# Designing a nanobody against a tyrosine-specific protein phosphatase domain-containing protein

Target, from the Bacteroidota/Chlorobiota group (possibly one domain of the protein): MEEKITDNNGNGFDSLYGTRNMRTILYGIAYRGGANNFYHKFNKRENQNPLPSDGLENLCKEGFSGAVYLYAKNFASSAKEVTVGNNKLEYRQISGNNSEEMKQIIEMVYEVITQRRKGPIYFHCWNGWHQSGYVAAAILKQFCGYSDEQALDYWVRNTDGASRGYEQLKKRIVEFKPFSEYEISKVLQPVICPCSKEK

Starting nanobody, numbered sequentially along the chain: QVQLQESGGGLVEAGGSLRLSCLGSGLISSVVGFGWFRQAPGKEREFVASILRSSGYTNYADSVKGRFTISRDNAKNTVYLQMSSLKPEDTAVYYCAGIRPVDDDVWGQGTQVTVSS

Co-folded model of the target and the binder:
Amino acid sequence: MEEKITDNNGNGFDSLYGTRNMRTILYGIAYRGGANNFYHKFNKRENQNPLPSDGLENLCKEGFSGAVYLYAKNFASSAKEVTVGNNKLEYRQISGNNSEEMKQIIEMVYEVITQRRKGPIYFHCWNGWHQSGYVAAAILKQFCGYSDEQALDYWVRNTDGASRGYEQLKKRIVEFKPFSEYEISKVLQPVICPCSKEK
Amino acid sequence: QVQLQESGGGLVEAGGSLRLSCLGSGLISSVVGFGWFRQAPGKEREFVASILRSSGYTNYADSVKGRFTISRDNAKNTVYLQMSSLKPEDTAVYYCAGIRPVDDDVWGQGTQVTVSS
Repeated sequence: MEEKITDNNGNGFDSLYGTRNMRTILYGIAYRGGANNFYHKFNKRENQNPLPSDGLENLCKEGFSGAVYLYAKNFASSAKEVTVGNNKLEYRQISGNNSEEMKQIIEMVYEVITQRRKGPIYFHCWNGWHQSGYVAAAILKQFCGYSDEQALDYWVRNTDGASRGYEQLKKRIVEFKPFSEYEISKVLQPVICPCSKEK
Repeated sequence: QVQLQESGGGLVEAGGSLRLSCLGSGLISSVVGFGWFRQAPGKEREFVASILRSSGYTNYADSVKGRFTISRDNAKNTVYLQMSSLKPEDTAVYYCAGIRPVDDDVWGQGTQVTVSS
């Protein structure tokens, strides 16, 4: 299980409140998690909520260049860009549930890796477990050489125990095939990939 | 083209400290980051520490976390590896790398670090 930057209640790194269950995918490049968990604490949750404007501003202040909402509901009324000082953050909606959308997600990550985009990206669903875990697993297969088995195990370990079911999502994880046009240096892999840790 | 030159290696007693330097010249903007790698006799080269050029994000191998610190002085085009609490297991040739996103990573010639017990 990857270490959380913010817990299920959004506690942790103070300037990242508005996120929940935030974890690193690729160090300094890509992060995954959920949205504003205050309403979850009071059991007034709506599974389809985008990040609130202050959550986007907090990510922007921390140097994030992008956030991606992995569902669709309620996104139309969300800010699509925020600026804090000299930092800009783009907020997009991309589910990743087909090859074309996943290619867009992978390209965004590749843009950070190649420095065409300045700052990391936060990929988020509601809780930060299932959809963001699927996107994260695909990113790890793409850039860190994860096998189908490693990617599925990664997904299972990072759902806070809520891994039963989701057969279509698990199938998408296994069936994802890396895009050859977004290969990176093998020397870079231990720099950004969690699989580079020793013992 | 980027060129890297390591310095600062040597013999040090266990528990001691040493600072490695990596002087870069040429087109530094061609790399996404800098790293330190090491290779002990008969072993594969292993990752030690890295710093991304644009964000300044650092990463460390678990075996050196808390003991080693990577840093960068942009004015001098130099990357440093501050090593403390050195152990005999840290004995290796240390290489500085200029990391490119796809291929053609740049390597220095290496500097020997020997930690005596």

Every structure and outcome here is a computed prediction, not a laboratory measurement.

## Design 1

Problem: The starting nanobody, our current lead, receives S29Q, V32Y, S50M and N59Y. S29 grazes target Q115, and V32 rests against it. S50 contacts target V191, while N59 hydrogen-bonds to that residue's backbone and touches target Y27. Is this version predicted to bind better?

Solution: No, it is predicted to be a far poorer binder. It has no reliable pose. Four larger side chains may crowd the interface, but none can be singled out.

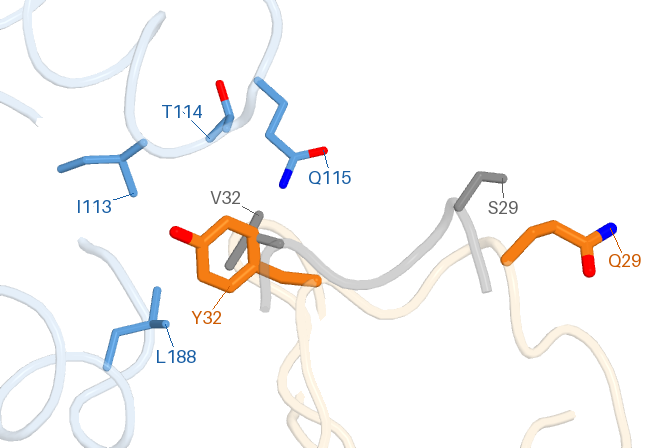
V32Y and S29Q near target I113, T114, Q115 and L188, with old side chains gray, new ones orange and target residues blue. Each close-up shows one of several predicted models, with close polar atoms joined by dashes; a bond that most other predictions lack is treated as absent in the text.

## Design 2

Problem: The substitutions are V32K, S50P, Y57W and N59W. V32 contacts target Q115, S50 and N59 meet target V191, and Y57 and N59 lie against target Y27. Should we expect a boost in binding?

Solution: No, expect a steep decline. The modelled placement is uncertain. Two tryptophans may compete for room beside Y27, and proline may distort the binder's backbone.

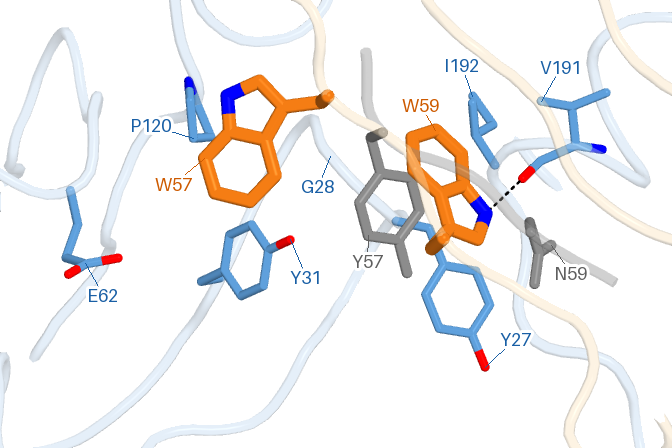
N59W and Y57W near target Y27, G28, Y31 and V191.

## Design 3

Problem: In CDR2, S54 brushes target Q115 and Y57 leans on target Y27. Say whether S54L with Y57F hurts or helps predicted binding.

Solution: The pair helps in the prediction, and this becomes the current lead. L54 sits against Q115, whereas F57 only skims target G28, and binder V102 loses a backbone hydrogen bond to target S185. Leucine's longer reach may outweigh those losses, though neither substitution is tested alone.

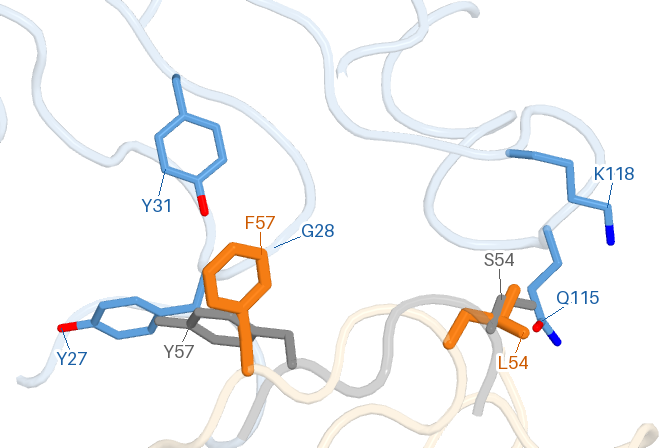
Y57F and S54L near target Y27, G28, Q115 and K118.

## Design 4

Problem: Binder L52 rests on target V191. True or false: with L52E, predicted binding falls below that of the current lead.

Solution: True, it is predicted to bind much less well. No dependable pose emerges. The likely cause is a negative charge placed against a hydrocarbon side chain, which cannot replace the water a carboxylate gives up.

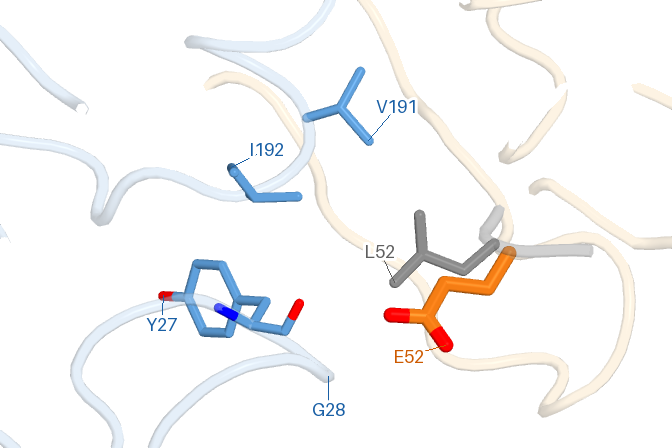
L52E, laid onto the earlier design's pose, near target Y27, G28, V191 and I192.

## Design 5

Problem: Binder R53 hydrogen-bonds to target Q115. Does R53H help or hurt?

Solution: It hurts predicted binding, and the binder's position becomes uncertain. Histidine's rigid ring may be unable to present a polar group at the angle Q115 needs.

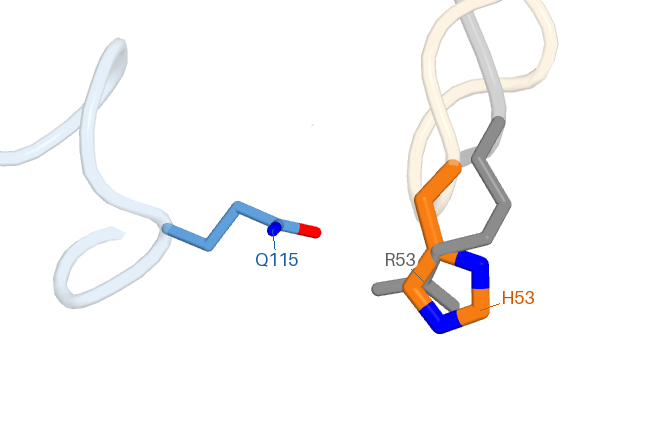
R53H beside target Q115.

## Design 6

Problem: In CDR3, D105 hydrogen-bonds to target S185 and touches target V187. What does D105S do to binding?

Solution: It greatly strengthens predicted binding, giving a new lead. S105 keeps the V187 contact but drops the hydrogen bond, and binder V32 leaves target L188. Meanwhile, the backbone of binder R100 gains a bond to S185. A small, neutral, polar side chain probably suits the edge of hydrophobic V187 better than a charged one.

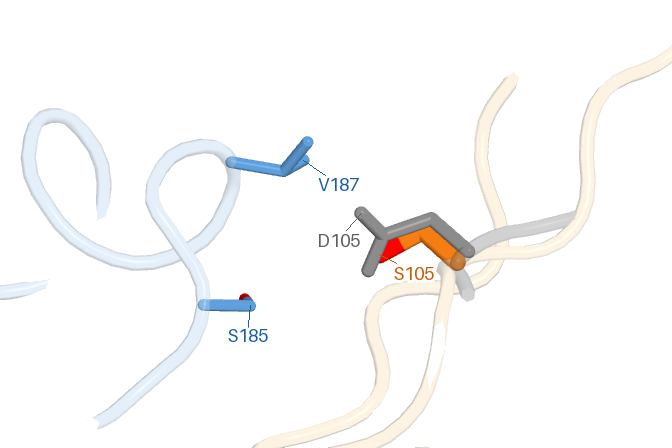
D105S beside target S185 and V187.

## Design 7

Problem: The substitutions are S50I, L54W, P101V and S105Y. S50 touches target V191, L54 grazes target Q115 and K118, and S105 meets target V187. P101 lies on target I113 and T114 and shares a backbone hydrogen bond with target S185. Is this a better binder than the current lead?

Solution: No, it is predicted to be much poorer. The complex cannot be modelled with confidence. Added bulk at 50, 54 or 105 is a plausible cause, but the effects cannot be separated.

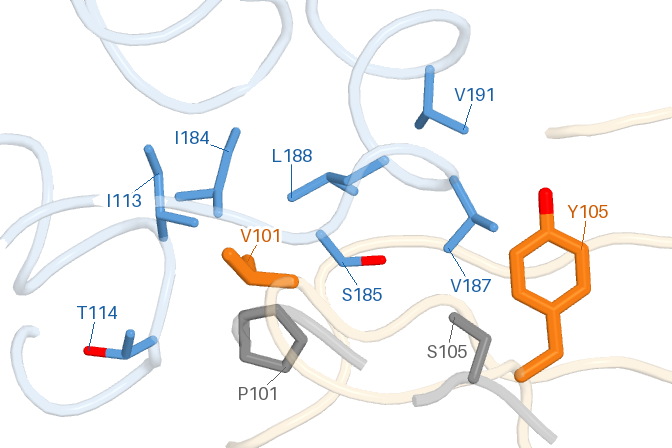
P101V and S105Y near target I113, T114, S185 and V187.

## Design 8

Problem: L52 contacts target V191, while N59 touches target Y27 and hydrogen-bonds to the backbone of target P190 and V191. Should we expect L52I with N59P to boost binding?

Solution: No, expect a large decline. I52 hardly reaches V191, although P59 touches both Y27 and V191, and binder F47 gains contact with V191. Proline cannot donate hydrogen bonds, so losing the asparagine's bonds may cost more than the new packing returns.

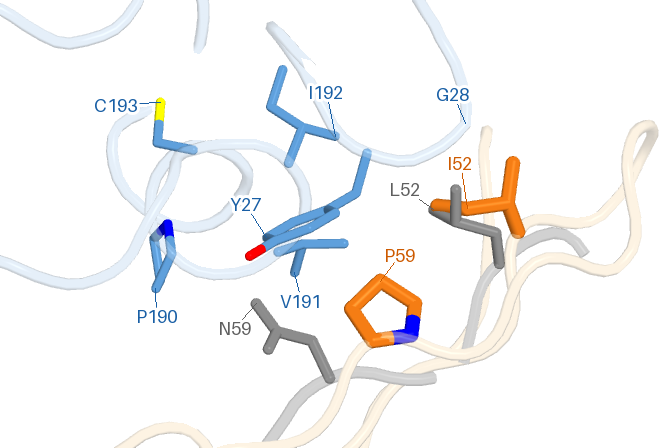
N59P and L52I near target Y27, P190, V191 and I192.

## Design 9

Problem: L52 sits against target V191, and I99 against target V187 and L188. Say whether L52F with I99V hurts or helps.

Solution: The pair hurts predicted binding. F52 spreads over target G28, I29, V191 and I192, V99 adds V191, and binder F37 and F47 gain contacts. However, binder S29 and V31 lose backbone hydrogen bonds to target Q115, and binder V102 leaves target Y110. The larger ring may nudge CDR1 out of place.

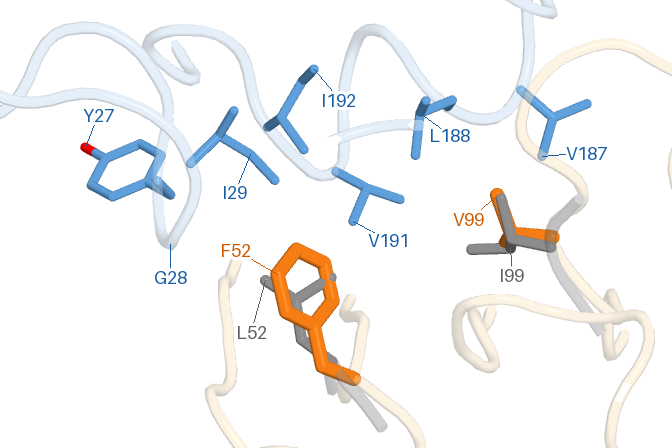
L52F and I99V near target G28, I29, V187, L188, V191 and I192.

## Design 10

Problem: V32 touches target Q115, R53 hydrogen-bonds to it, F57 rests on target Y27, and I99 covers target V187 and L188. True or false: with V32N, R53N, F57V and I99E, the nanobody no longer binds as well as the current lead.

Solution: True, it is predicted to bind far less well. No trustworthy arrangement is found. Glutamate facing two hydrophobic residues is one suspect among the four changes.

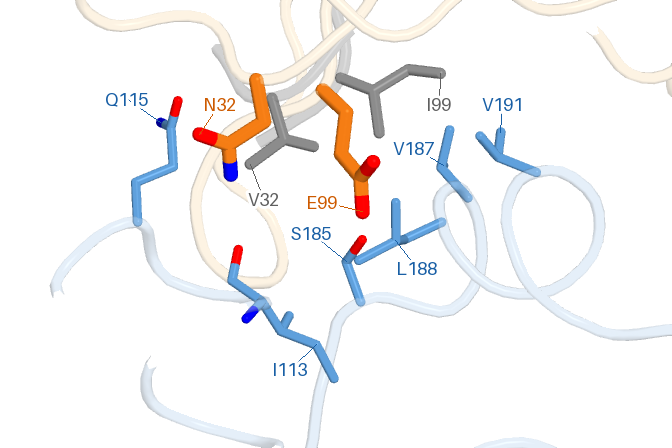
I99E and V32N, laid onto the earlier design's pose, near target Q115, V187 and L188.

## Design 11

Problem: S50 touches target V191, and S105 touches target V187. Does S50T with S105A help or hurt?

Solution: It hurts badly in the prediction. Both contacts survive, but binder S29 loses its backbone hydrogen bond to target Q115, and binder V102 parts from target Y110. The local contacts do not explain so large a drop.

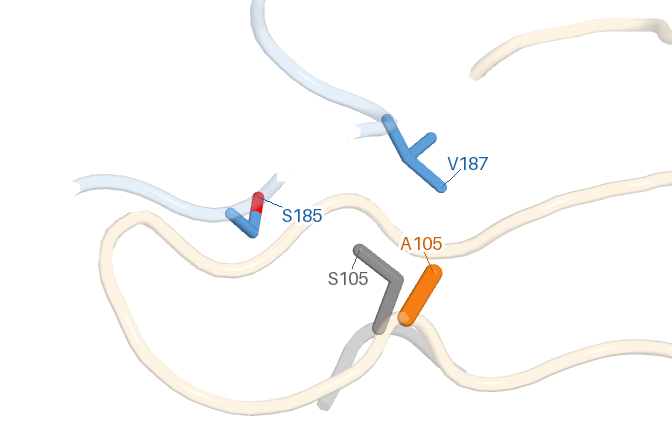
S105A beside target S185 and V187.

## Design 12

Problem: The backbone of V31 and the side chain of R53 hydrogen-bond to target Q115. I99 contacts target V187 and L188, and P101 lies on target I113 and T114, with a backbone bond to target S185. What do V31I, R53T, I99V and P101V do to binding?

Solution: They strengthen predicted binding and are carried forward. V101 keeps proline's contacts and adds target Y110, I184 and L188, while V99 adds target V191. T53 still bonds to Q115, and the binder's backbone bonds to Q115 pass from 29 and 31 to V32.

Fuller hydrophobic packing by CDR3 may explain the gain. Yet P101V and I99V also appear in the weaker designs 7 and 9, respectively, so neither guarantees improvement.

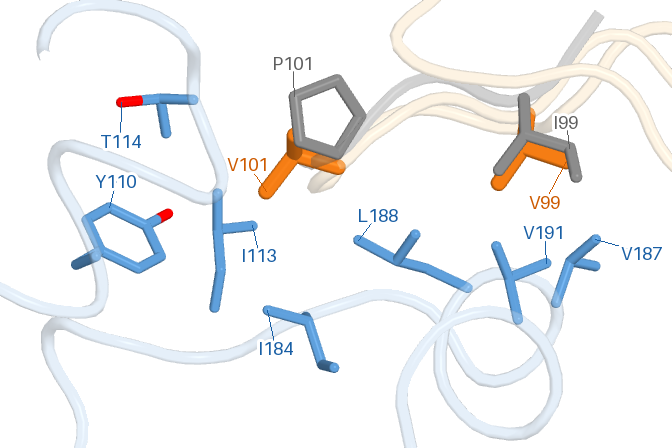
P101V and I99V near target Y110, I113, T114, I184, V187, L188 and V191.

## Design 13

Problem: The substitutions are L52S, L54F and S105I. L52 lightly touches target Y27, G28, I29, V191 and I192. L54 rests on target Q115 and K118, and S105 on target V187. Is this version a better binder than the current lead?

Solution: No, it is predicted to be far poorer. The pose shifts, putting F54 against target G28, I29, I113 and I192. S52 touches V191 and I105 keeps V187, but binder V32 loses its bond to Q115, and binder F37 and F47 lose contacts. The ring may be drawn toward space that L52 vacates, pulling the interface out of register.

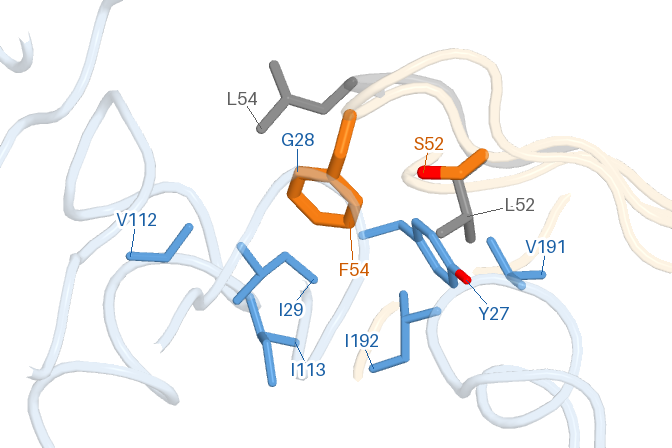
L54F and L52S near target G28, I29, I113, V191 and I192, with the old binder laid onto the new pose.

## Design 14

Problem: S30 and G33 in CDR1 have no lasting target contact, while the backbone of R100 hydrogen-bonds to target S185. Should we expect S30G, G33A and R100K to boost binding?

Solution: Yes, a boost is predicted, and this becomes the current lead. G30 still has no steady partner, A33 grazes target V191, and K100 keeps the backbone bond. Binder F37 leaves target P190, and binder D62 leaves target C195. These contacts do not explain the gain, which might come from loop shape.

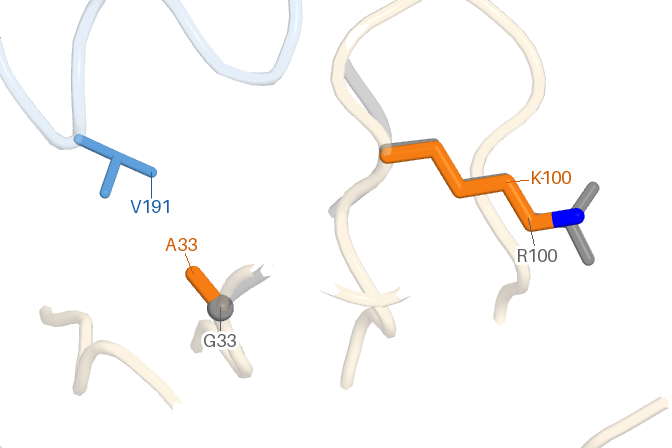
R100K and G33A, shown with target V191.

## Design 15

Problem: F57 lies against target Y27 and G28. V101 nestles among target Y110, I113, T114, I184 and L188, with a backbone bond to target S185. Say whether F57L with V101Y hurts or helps.

Solution: The pair hurts predicted binding. L57 retains only Y27, Y101 keeps only T114 and the backbone bond, and binder V32 loses its bond to target Q115. Tyrosine is probably too large for the hollow that valine fills, though the lost ring at 57 may also matter.

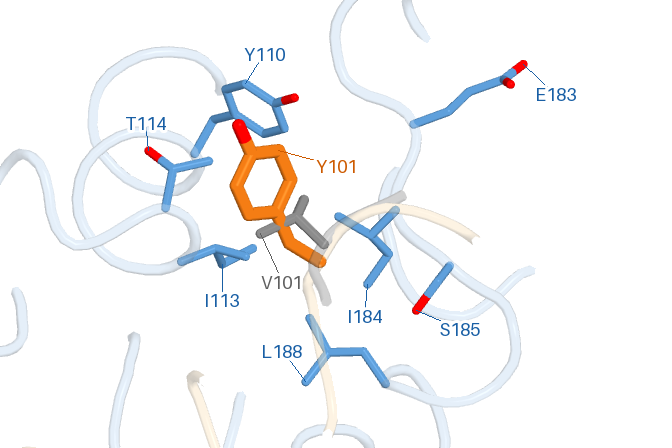
V101Y near target Y110, I113, T114, I184 and L188.

## Design 16

Problem: V32 contacts target Q115 and L188, with a backbone bond to Q115. F57 covers target Y27 and G28, and V99 meets target V187 and L188. True or false: with V32I, F57G and V99P, predicted binding falls below that of the current lead.

Solution: True, it is predicted to bind much less well. I32 adds target I113 but loses the hydrogen bond, G57 has no steady contact, and P99 keeps both partners. Binder L54 also leaves target K118, and binder V101 leaves L188. These losses apparently outweigh new framework contacts from binder F37 and D62.

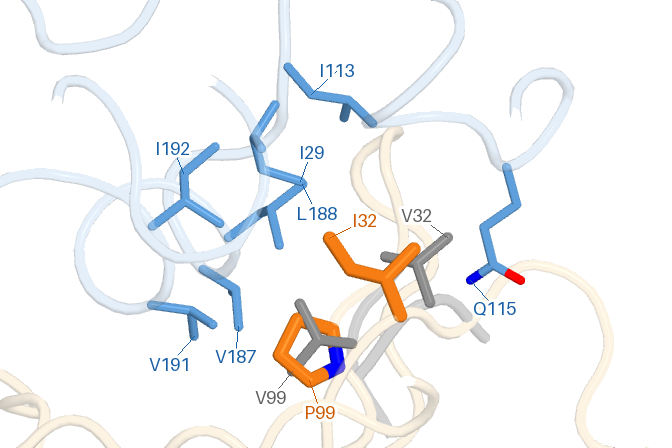
V32I and V99P near target I113, Q115, V187 and L188.

## Design 17

Problem: S50 touches target V191, T53 hydrogen-bonds to target Q115, and L54 rests on target Q115 and K118. V101 fills the hollow around target I113 and I184. Do S50Y, T53I, L54D and V101T help or hurt?

Solution: They hurt predicted binding severely, leaving no credible pose. Crowding at 50, a lost hydroxyl at 53 and polar groups replacing hydrocarbon at 54 and 101 could each contribute.

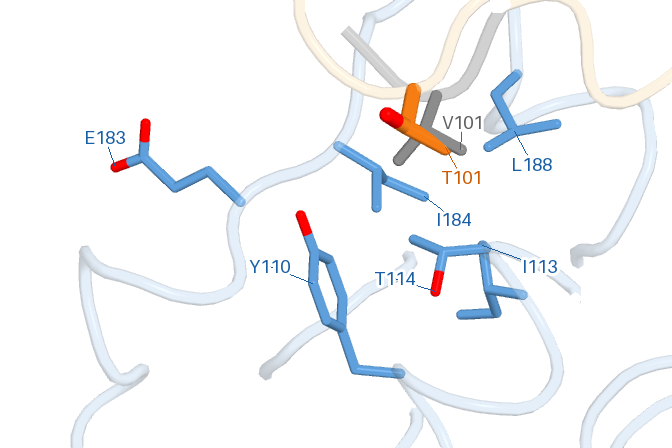
V101T near target Y110, I113, T114, I184 and L188.

## What this target wants from a binder

Design 14 is the best overall, with a confidently modelled interface and far better predicted binding than the start. It carries S30G, V31I, G33A, R53T, S54L, Y57F, I99V, R100K, P101V and D105S.

Final sequence: QVQLQESGGGLVEAGGSLRLSCLGSGLISGIVAFGWFRQAPGKEREFVASILTLSGFTNYADSVKGRFTISRDNAKNTVYLQMSSLKPEDTAVYYCAGVKVVDDSVWGQGTQVTVSS

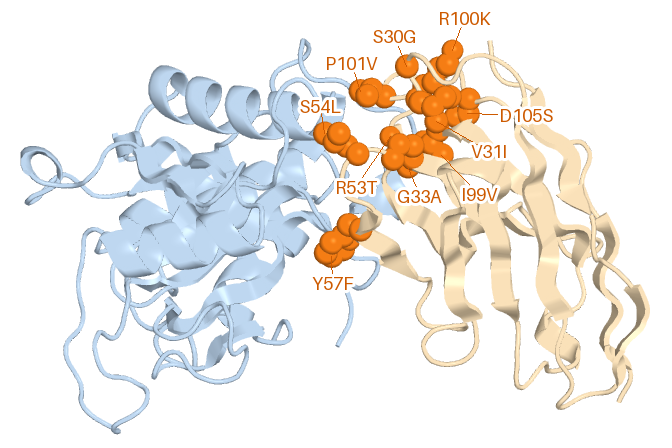
The final complex, with the target pale blue, the binder pale orange and side chains that differ from the start as orange spheres.

The predictions favor compact hydrophobic side chains in CDR3. Binder V101 fits between target I184 and L188 and the helical residues Y110, I113 and T114, while binder V99 covers target V187 and L188. Framework residues F37, F47 and W107 extend the packing across target V187, P190 and V191. Neutral serine at binder 105, in place of aspartate, is the only gain traced to a single substitution.

Hydrogen bonds appear to hold this packing in register. Target S185 pairs with the binder's backbone at 100 and 101, target Q115 with binder T53 and the backbone of V32, and the target's backbone at P190 and V191 with binder N59. The favored CDR2 also has a small serine at 50, leucines at 52 and 54, and an aromatic ring at 57 against target Y27.

The predictions argue most directly against negative charge at binder 52 and 105, and histidine at 53. Designs that enlarge 50, replace V32 or N59, or put a ring as large as tyrosine at 101 also fare worse, although those substitutions always come with others. Extra packing gained at the expense of the hydrogen bonds to target Q115 or the V191 backbone is not favored unless other bonds take their place.